User: How can a small helical protein grip a site where greasy side chains lie among charged groups and exposed loop backbone? The target is 8-oxo-dGTP diphosphatase from Lactobacillaceae.

Target sequence: MSKIQVVGAIIIKDHKLLAAQRASNRVLGGYWEFPGGKIEPSETPEAAMSRELKEEFGAKATVFEKFSIDGIAELEFGEVILHCYYVRLDSNISKTIAHDELRWVTPDEALALDWAPSDVAVIKALAKTGFNYEY

Starting binder: NEEAKRKIKEYFLKVALSFRYYLESPEDITDEQLNFFERKLKEILASPYLSPKDRKDAKLALKMLKEVRKEQEARRQ

The predicted pose of the binder on its target:
Amino acid sequence: MSKIQVVGAIIIKDHKLLAAQRASNRVLGGYWEFPGGKIEPSETPEAAMSRELKEEFGAKATVFEKFSIDGIAELEFGEVILHCYYVRLDSNISKTIAHDELRWVTPDEALALDWAPSDVAVIKALAKTGFNYEY
Amino acid sequence: NEEAKRKIKEYFLKVALSFRYYLESPEDITDEQLNFFERKLKEILASPYLSPKDRKDAKLALKMLKEVRKEQEARRQ
Repeated sequence: MSKIQVVGAIIIKDHKLLAAQRASNRVLGGYWEFPGGKIEPSETPEAAMSRELKEEFGAKATVFEKFSIDGIAELEFGEVILHCYYVRLDSNISKTIAHDELRWVTPDEALALDWAPSDVAVIKALAKTGFNYEY
Repeated sequence: NEEAKRKIKEYFLKVALSFRYYLESPEDITDEQLNFFERKLKEILASPYLSPKDRKDAKLALKMLKEVRKEQEARRQ
């Protein structure tokens, strides 16, 4: 089975991270994640990140650097690799079609959430930074 | 039984994580993969140690699996 390449957004403001709760009508609904999705064929990671935020949040975004820790999870028929990027929202969030709740969290609050398995390694490493990234 | 609860949760999360990503391209899921996920989800649901939250999730996953199978069968018509 192939490797599934996924992007996720690290959106930081005032030392808080925007965490997204998967909608209850989705598999793993109620688990928390970095908003994002699968990189499509012939798509750059940056283009995928911008597309997913427009689709899911109706938001414009500037994609900054990649976070150094990937989320890697073994699947039954392959592997998923989550590539997280620092992202600045350049517009308001006008919709939330894939998530039931968006929450601005401190590092300690983030670590208390139930993260999807593919995202756990990233949030554990990111919380150590204190969410202090400056765009 | 805390170990049993931990083990069934870990098993469910691996199966559910796999299925959620295959659902992003449901037309590419093979019959063998659908049969595998159905079998695993039913095994998971048979456990008395699965939390109420994860039990609801596993039931939802089975419902979605049946919808994928129905849609694939319709496309072959």

Advisor: It has to cover the nonpolar patches while finding partners for the polar groups it buries. All structures and outcomes here are computed, and none has been checked by experiment. Each variant is built from and compared with the incumbent, the best design so far.

User: In the binder's first helix, Leu17 touches target Leu28, Leu75, Pro117 and Ser118. What does phenylalanine in place of Leu17 do?

Advisor: It is predicted to diminish binding. The ring reaches target Ala73 and Ala116 but leaves Leu75, so its shape may suit this nonpolar patch less well.

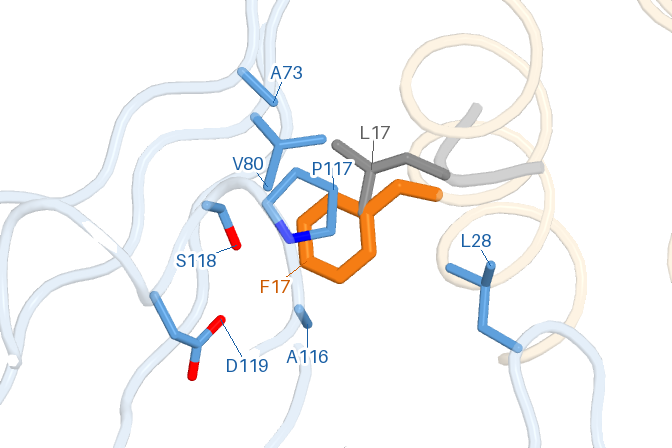
Phenylalanine (orange) in place of Leu17 (gray), with target residues including Leu28, Ala73 and Pro117 in blue. Dashes in these pictures mark polar contacts in a single prediction; a bond that most other predictions lack is treated as absent in the text.

User: What about alanine in place of Ser18, tyrosine in place of Phe36 and asparagine in place of Asp54? Ser18 and Phe36 meet the target's Leu75–Phe77 loop, and Asp54 hydrogen-bonds to target Tyr31.

Advisor: The set is predicted to be neutral, and the incumbent stays. Tyr36 gains a hydrogen bond to target Glu76, while positions 18 and 54 lose theirs, so the changes may cancel.

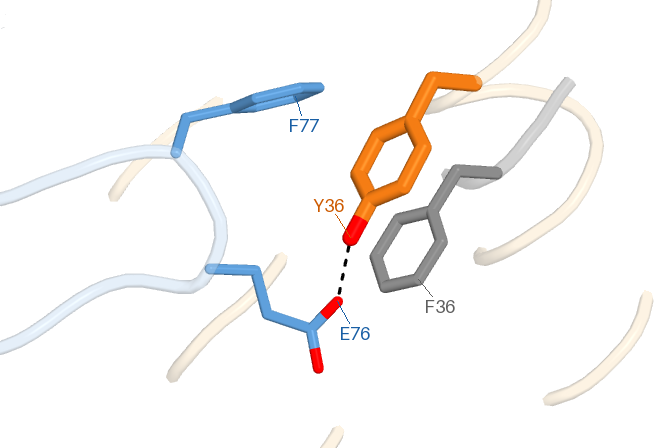
Tyrosine in place of Phe36, beside target Glu76 and Phe77.

User: And isoleucine in place of Lys9, valine in place of Leu23 and valine in place of Gln33? The originals respectively hydrogen-bond to target Tyr31, graze target Val27 and rest on target Phe77.

Advisor: This is predicted to be strongly deleterious. No reliable bound arrangement emerges, so there are no contacts to interpret.

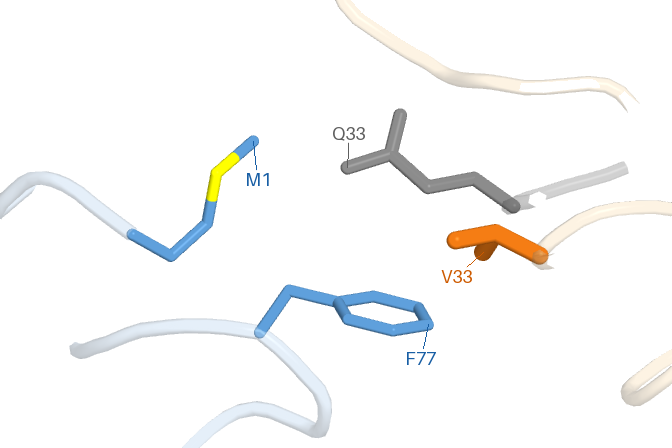
Valine in place of Gln33, overlaid on the earlier design's pose near target Met1 and Phe77.

User: Consider alanine in place of Leu13, leucine in place of Tyr21 and glutamate in place of Gln33. Leu13 covers target Tyr31 and Pro117, while Tyr21 lies against target Ile4, Val6, Leu75 and Val80 and bonds to Ser118.

Advisor: Predicted binding diminishes sharply, again without a dependable placement. Shrinking two interface side chains may remove too much packing, though no single substitution can be blamed.

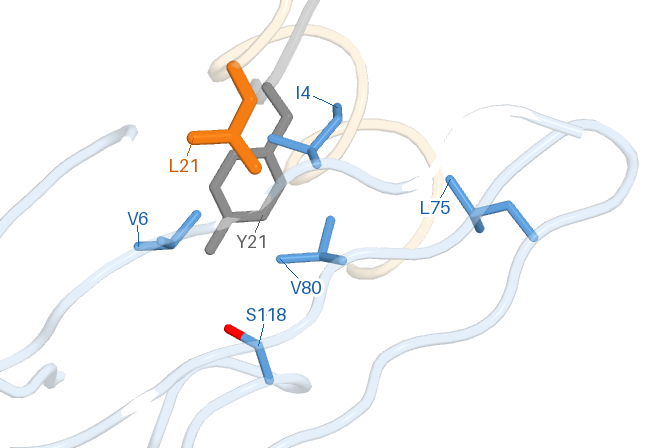
Leucine in place of Tyr21, with target Ile4, Val6 and Val80.

User: How about tyrosine in place of Leu13, histidine in place of Phe19 and leucine in place of Tyr22? Phe19 skims target Val27, and Tyr22 touches target Phe77 and bonds to its backbone.

Advisor: The combination is predicted to be highly deleterious. Tyr13 bonds to target Ser118 but leaves Tyr31, His19 stays peripheral, and Leu22 has no lasting contact. The losses may outweigh the new bonding.

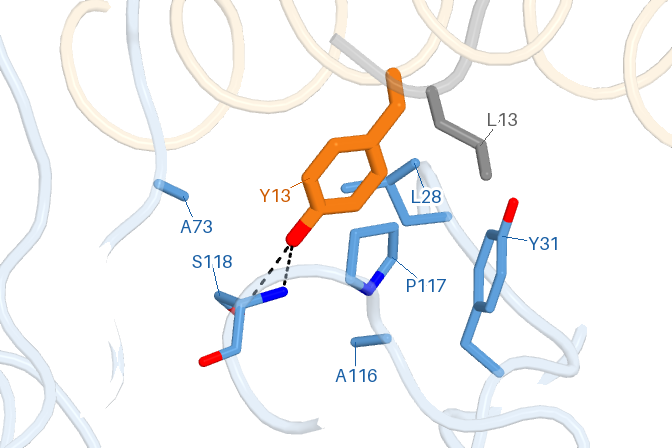
Tyrosine in place of Leu13, among target Leu28, Pro117 and Ser118.

User: What if tyrosine in place of Leu13, over target Tyr31 and Pro117, comes alone?

Advisor: It is predicted to be deleterious, though less severely. The ring keeps both neighbours, adds target Leu28 and hydrogen-bonds to Tyr31, which loses its bond to binder Lys9. The larger side chain may displace a useful partner.

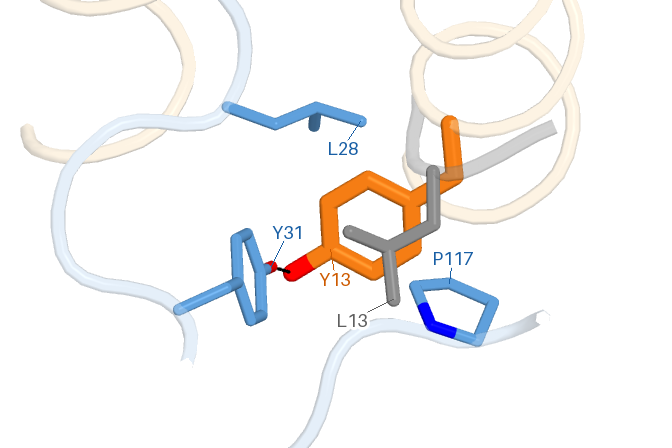
Tyrosine in place of Leu13, with target Leu28, Tyr31 and Pro117.

User: Ser18 touches target Leu75 and Glu76 and bonds to the latter's backbone. What follows from glutamate in place of Ser18?

Advisor: The substitution is predicted to boost binding and is carried forward. Glu18 keeps those contacts and adds packing and a backbone hydrogen bond at target Phe77, although binder Tyr22 stops packing there. Its length probably lets it lie along the loop while the carboxylate accepts bonds from backbone amides.

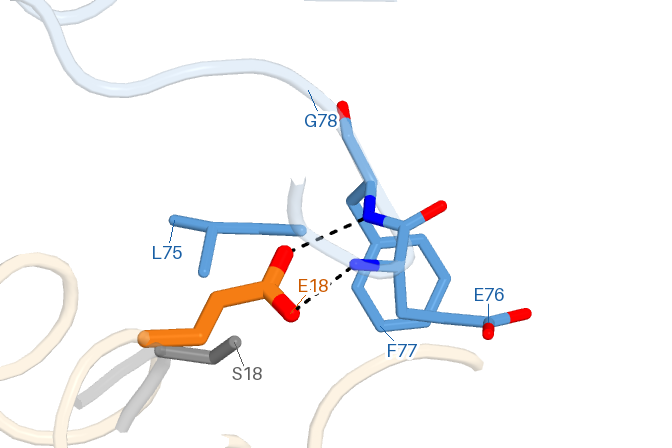
Glutamate in place of Ser18, along target Leu75, Glu76 and Phe77.

User: Take tyrosine in place of Arg20, valine in place of Glu32 and isoleucine in place of Ala61. Arg20 forms a salt bridge with target Glu33, Glu32 brushes target Phe77, and Ala61 meets target Val27.

Advisor: Together they are predicted to diminish binding greatly. Tyr20 trades the salt bridge for a hydrogen bond to target Arg26, and the other two hardly reach the target. The missing charge pair plausibly contributes.

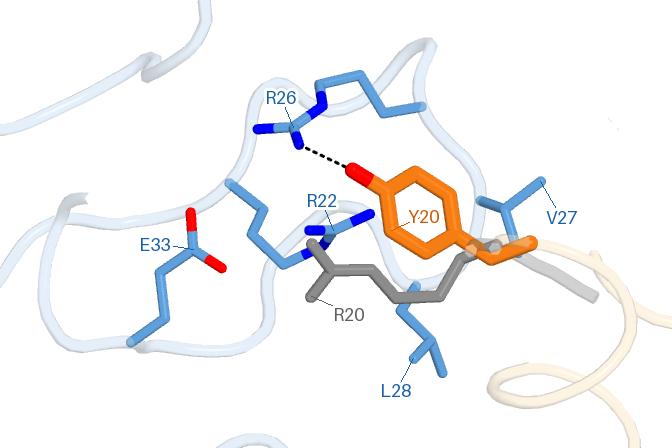
Tyrosine in place of Arg20, near target Arg26, Val27 and Glu33.

User: In the second helix, Gln33 leans on target Phe77. How does leucine in place of Gln33 fare?

Advisor: It is predicted to be deleterious. Leucine still meets the ring, but binder Arg20 slips off target Leu28 and binder Tyr22 off target Ile4, suggesting a shift in how the binder sits.

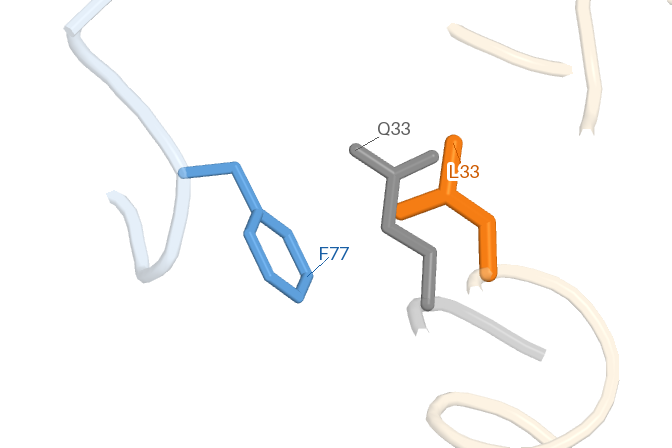
Leucine in place of Gln33, beside target Phe77.

User: What of valine in place of Tyr21, histidine in place of Tyr22 and tyrosine in place of Asp57? The old tyrosines touch the target's strands around Ile4. Asp57, in the third helix, contacts target Val27 and bonds to the Leu28 backbone.

Advisor: A strongly deleterious effect is predicted. Val21 misses target Val6, His22 leaves target Ile4, and Tyr57 lies on target Ser24 and Gly29 without the backbone bond. Weakening two separate patches may explain it.

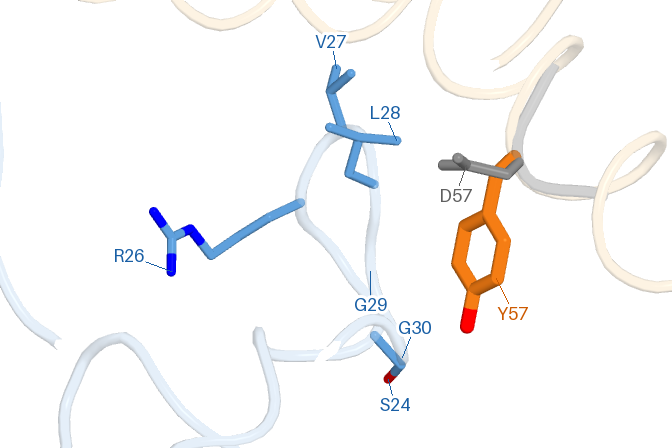
Tyrosine in place of Asp57, with target Ser24, Leu28 and Gly29.

User: Suppose the variant has alanine in place of Glu18, aspartate in place of Ser25 and asparagine in place of Asp57. Glu18 and Asp57 bond to target loop backbone, and Ser25 to target Lys38.

Advisor: That is predicted to be neutral and is not kept. Ala18 retains only target Leu75, but Asp25 forms a salt bridge with target Lys38, and Asn57 bonds to the backbone of target Leu28 and Gly29. These gains may offset the loss.

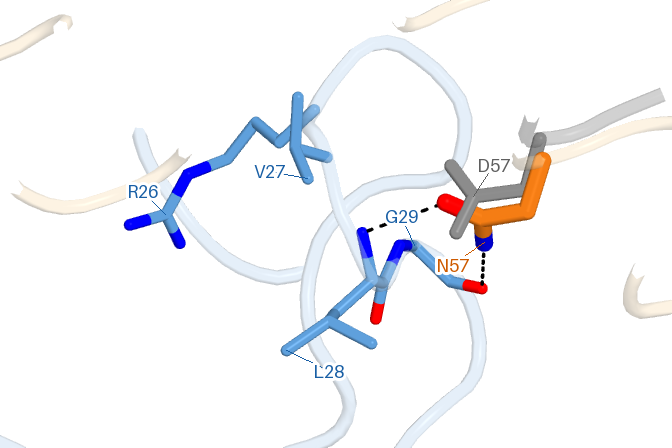
Asparagine in place of Asp57, alongside target Leu28 and Gly29.

User: And tryptophan in place of Tyr21, methionine in place of Leu60 and methionine in place of Ala61? Tyr21 covers target Ile4, Val6 and Val80, while the others line target Asn25 to Val27.

Advisor: This too is predicted to be neutral, leaving the incumbent unchanged. Those contacts persist and Trp21 adds target Lys38, while some others lapse, including binder Phe37 against target Phe77. The extra bulk seems tolerated.

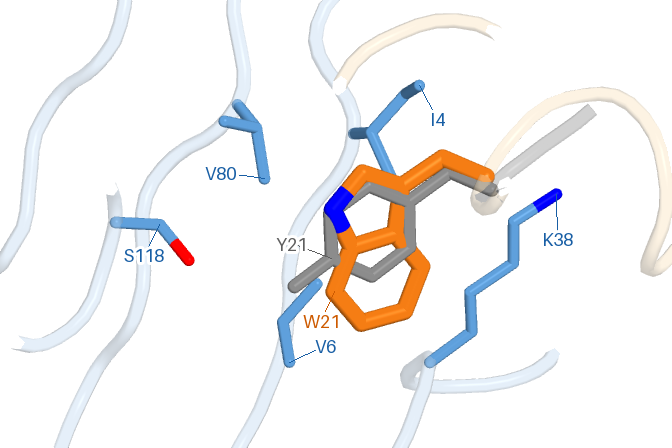
Tryptophan in place of Tyr21, with target Ile4, Val6, Lys38 and Val80.

User: Phe37 sits against target Phe77. What happens with arginine in place of Phe37?

Advisor: Binding is predicted to diminish steeply. Arg37 still touches the ring, but binder Glu18 loses its bond to that residue's backbone. A charged group is probably a poor replacement for an aromatic partner here.

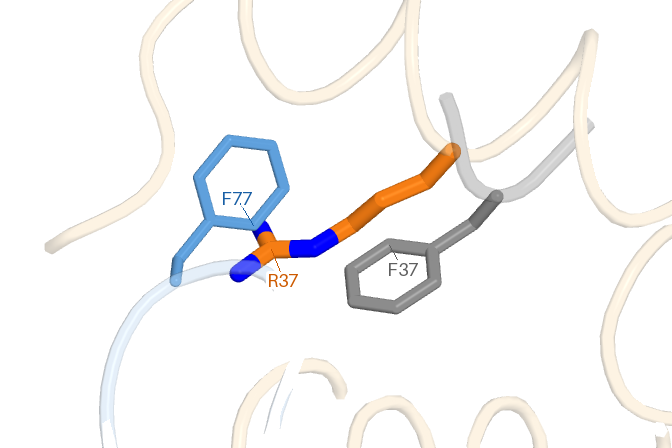
Arginine in place of Phe37, next to target Phe77.

User: Gln33 touches the same ring. What about phenylalanine in place of Gln33?

Advisor: It is predicted to be severely deleterious. Phe33 also meets target Phe77, and the contacts do not explain the drop.

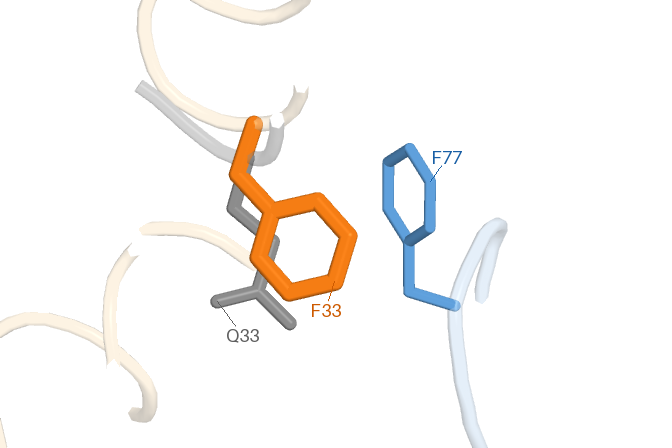
Phenylalanine in place of Gln33, next to target Phe77.

User: How do glycine in place of Tyr49, arginine in place of Lys53 and asparagine in place of Asp57 fare? Tyr49, in a loop, has no stable target contact, Lys53 only brushes target Gly29 to Tyr31, and Asp57 holds the backbone of target Leu28.

Advisor: They are predicted to be beneficial, and all three enter the incumbent. Arg53 lies on target Tyr31 and pairs with target Asp114, Asn57 adds a backbone bond to target Gly29, and Gly49 stays clear. Arginine's reach and an amide that both donates and accepts hydrogen bonds may help, but neither is tested alone.

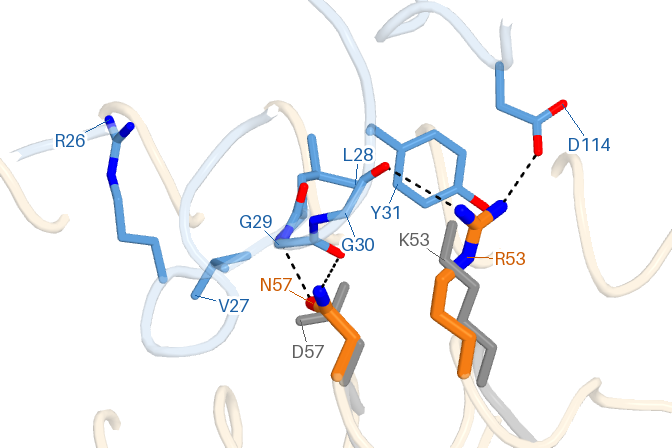
Asparagine in place of Asp57 and arginine in place of Lys53, with target Leu28, Gly29, Tyr31 and Asp114.

User: Consider alanine in place of Leu13, asparagine in place of Lys14 and tyrosine in place of Phe36. On the target, the first touches Tyr31 and Pro117, the second Leu75, and the third Glu76 and Phe77.

Advisor: This variant is predicted to boost binding and becomes the incumbent. Ala13 and Tyr36 keep the same neighbours, while Asn14 makes only glancing contact. Binder Lys9 gains a salt bridge to target Asp114, and binder Asp54 settles on target Tyr31. A smaller residue 13 might allow that approach, though the credit belongs to the set.

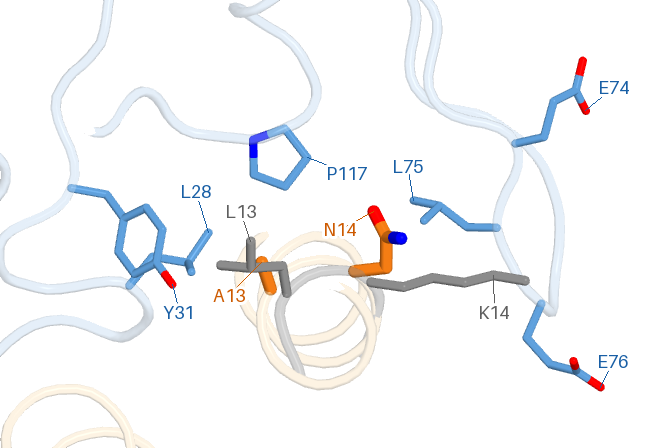
Alanine in place of Leu13 and asparagine in place of Lys14, near target Tyr31, Leu75 and Pro117.

User: What of serine in place of Phe37, proline in place of Arg53 and arginine in place of Leu60? Phe37 meets target Phe77, Arg53 engages target Gly30, Tyr31 and Asp114, and Leu60 covers target Asn25 and Arg26.

Advisor: The result is predicted to be strongly deleterious, with no trustworthy complex. Lost aromatic packing, proline within a helix and positive charge near target Arg26 are all possible causes.

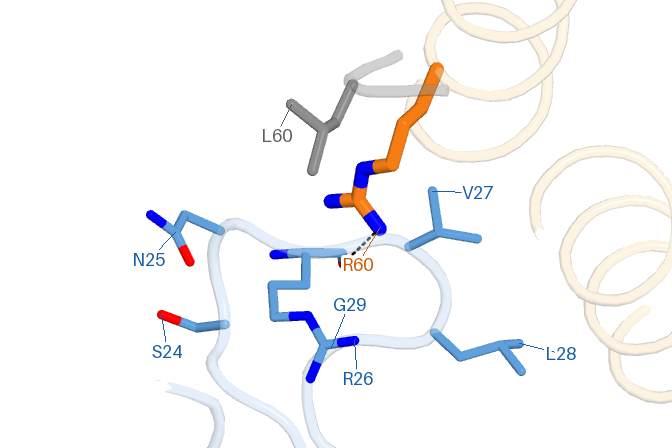
Arginine in place of Leu60, with target Asn25 and Arg26.

User: Glu18 lies along target Leu75 to Phe77 and bonds to that backbone. What does aspartate in place of Glu18 do?

Advisor: It is predicted to diminish binding greatly. Asp18 keeps the charge and the backbone bonds but no longer packs against target Glu76 and Phe77. That suggests glutamate's extra methylene matters for fit.

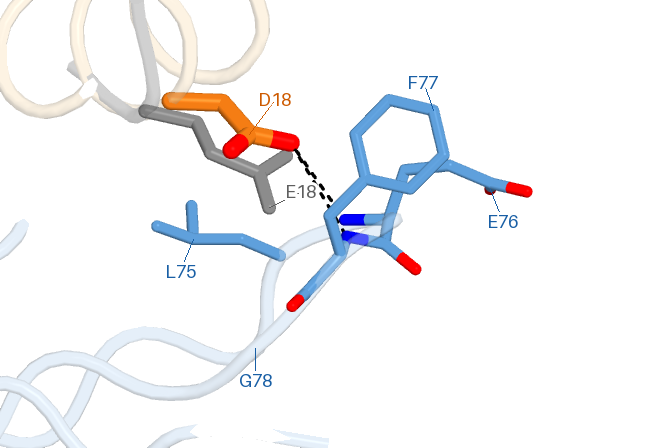
Aspartate in place of Glu18, along target Leu75, Glu76 and Phe77.

User: Arg20 pairs with target Glu33 but also lies near the like charges of target Arg22 and Arg26. How does tyrosine in place of Arg20 fare alone?

Advisor: It is predicted to be deleterious. Tyr20 rests on target Arg22 and Val27 and hydrogen-bonds to Arg26, but the salt bridge is gone. That pairing seems worth more than relief from repulsion.

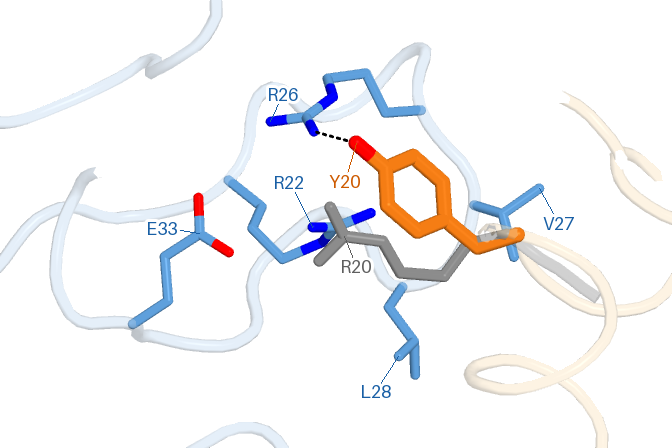
Tyrosine in place of Arg20, among target Arg22, Arg26 and Glu33.

User: Which design is best overall?

Advisor: It is the incumbent carrying Ala13, Asn14, Glu18, Tyr36, Gly49, Arg53 and Asn57. Its interface is modelled with confidence, and its predicted binding is far better than the starting design's.

Its sequence: NEEAKRKIKEYFANVALEFRYYLESPEDITDEQLNYFERKLKEILASPGLSPRDRKNAKLALKMLKEVRKEQEARRQ

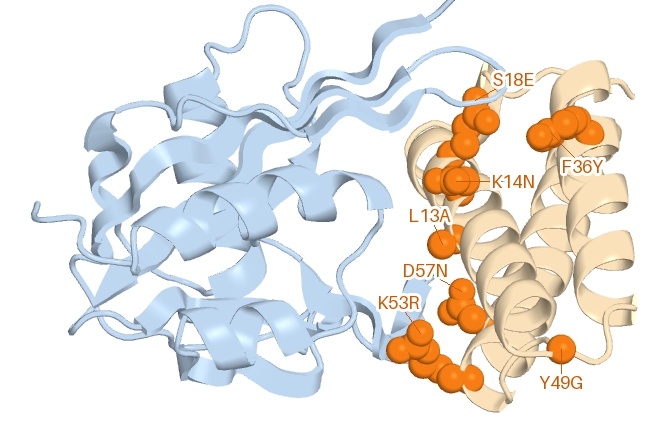
The final complex, with the target pale blue, the binder pale orange and side chains that differ from the start as orange spheres.

User: What does this target want from a binder?

Advisor: At the target's Leu75–Phe77 loop, the predictions favor glutamate at binder position 18 for both packing and backbone bonds, with aromatic rings at 36 and 37 and glutamine at 33. In the first helix they favor leucine at 17, arginine at 20 facing target Glu33, and a large aromatic at 21 over the target's strands. Along target Asn25 to Tyr31 and Asp114, they favor a small residue at 13, positive side chains at 9 and 53, an amide at 57 and a nonpolar chain at 60. Support for that last group, and for 21 and 36, comes from combined substitutions.

They disfavor bulky rings at 13 and 17, aspartate at 18, tyrosine at 20, hydrophobic replacements at 33 and arginine at 37. Several of these keep touching the same target residues, so a preserved contact is not enough: length, shape and charge all appear to matter.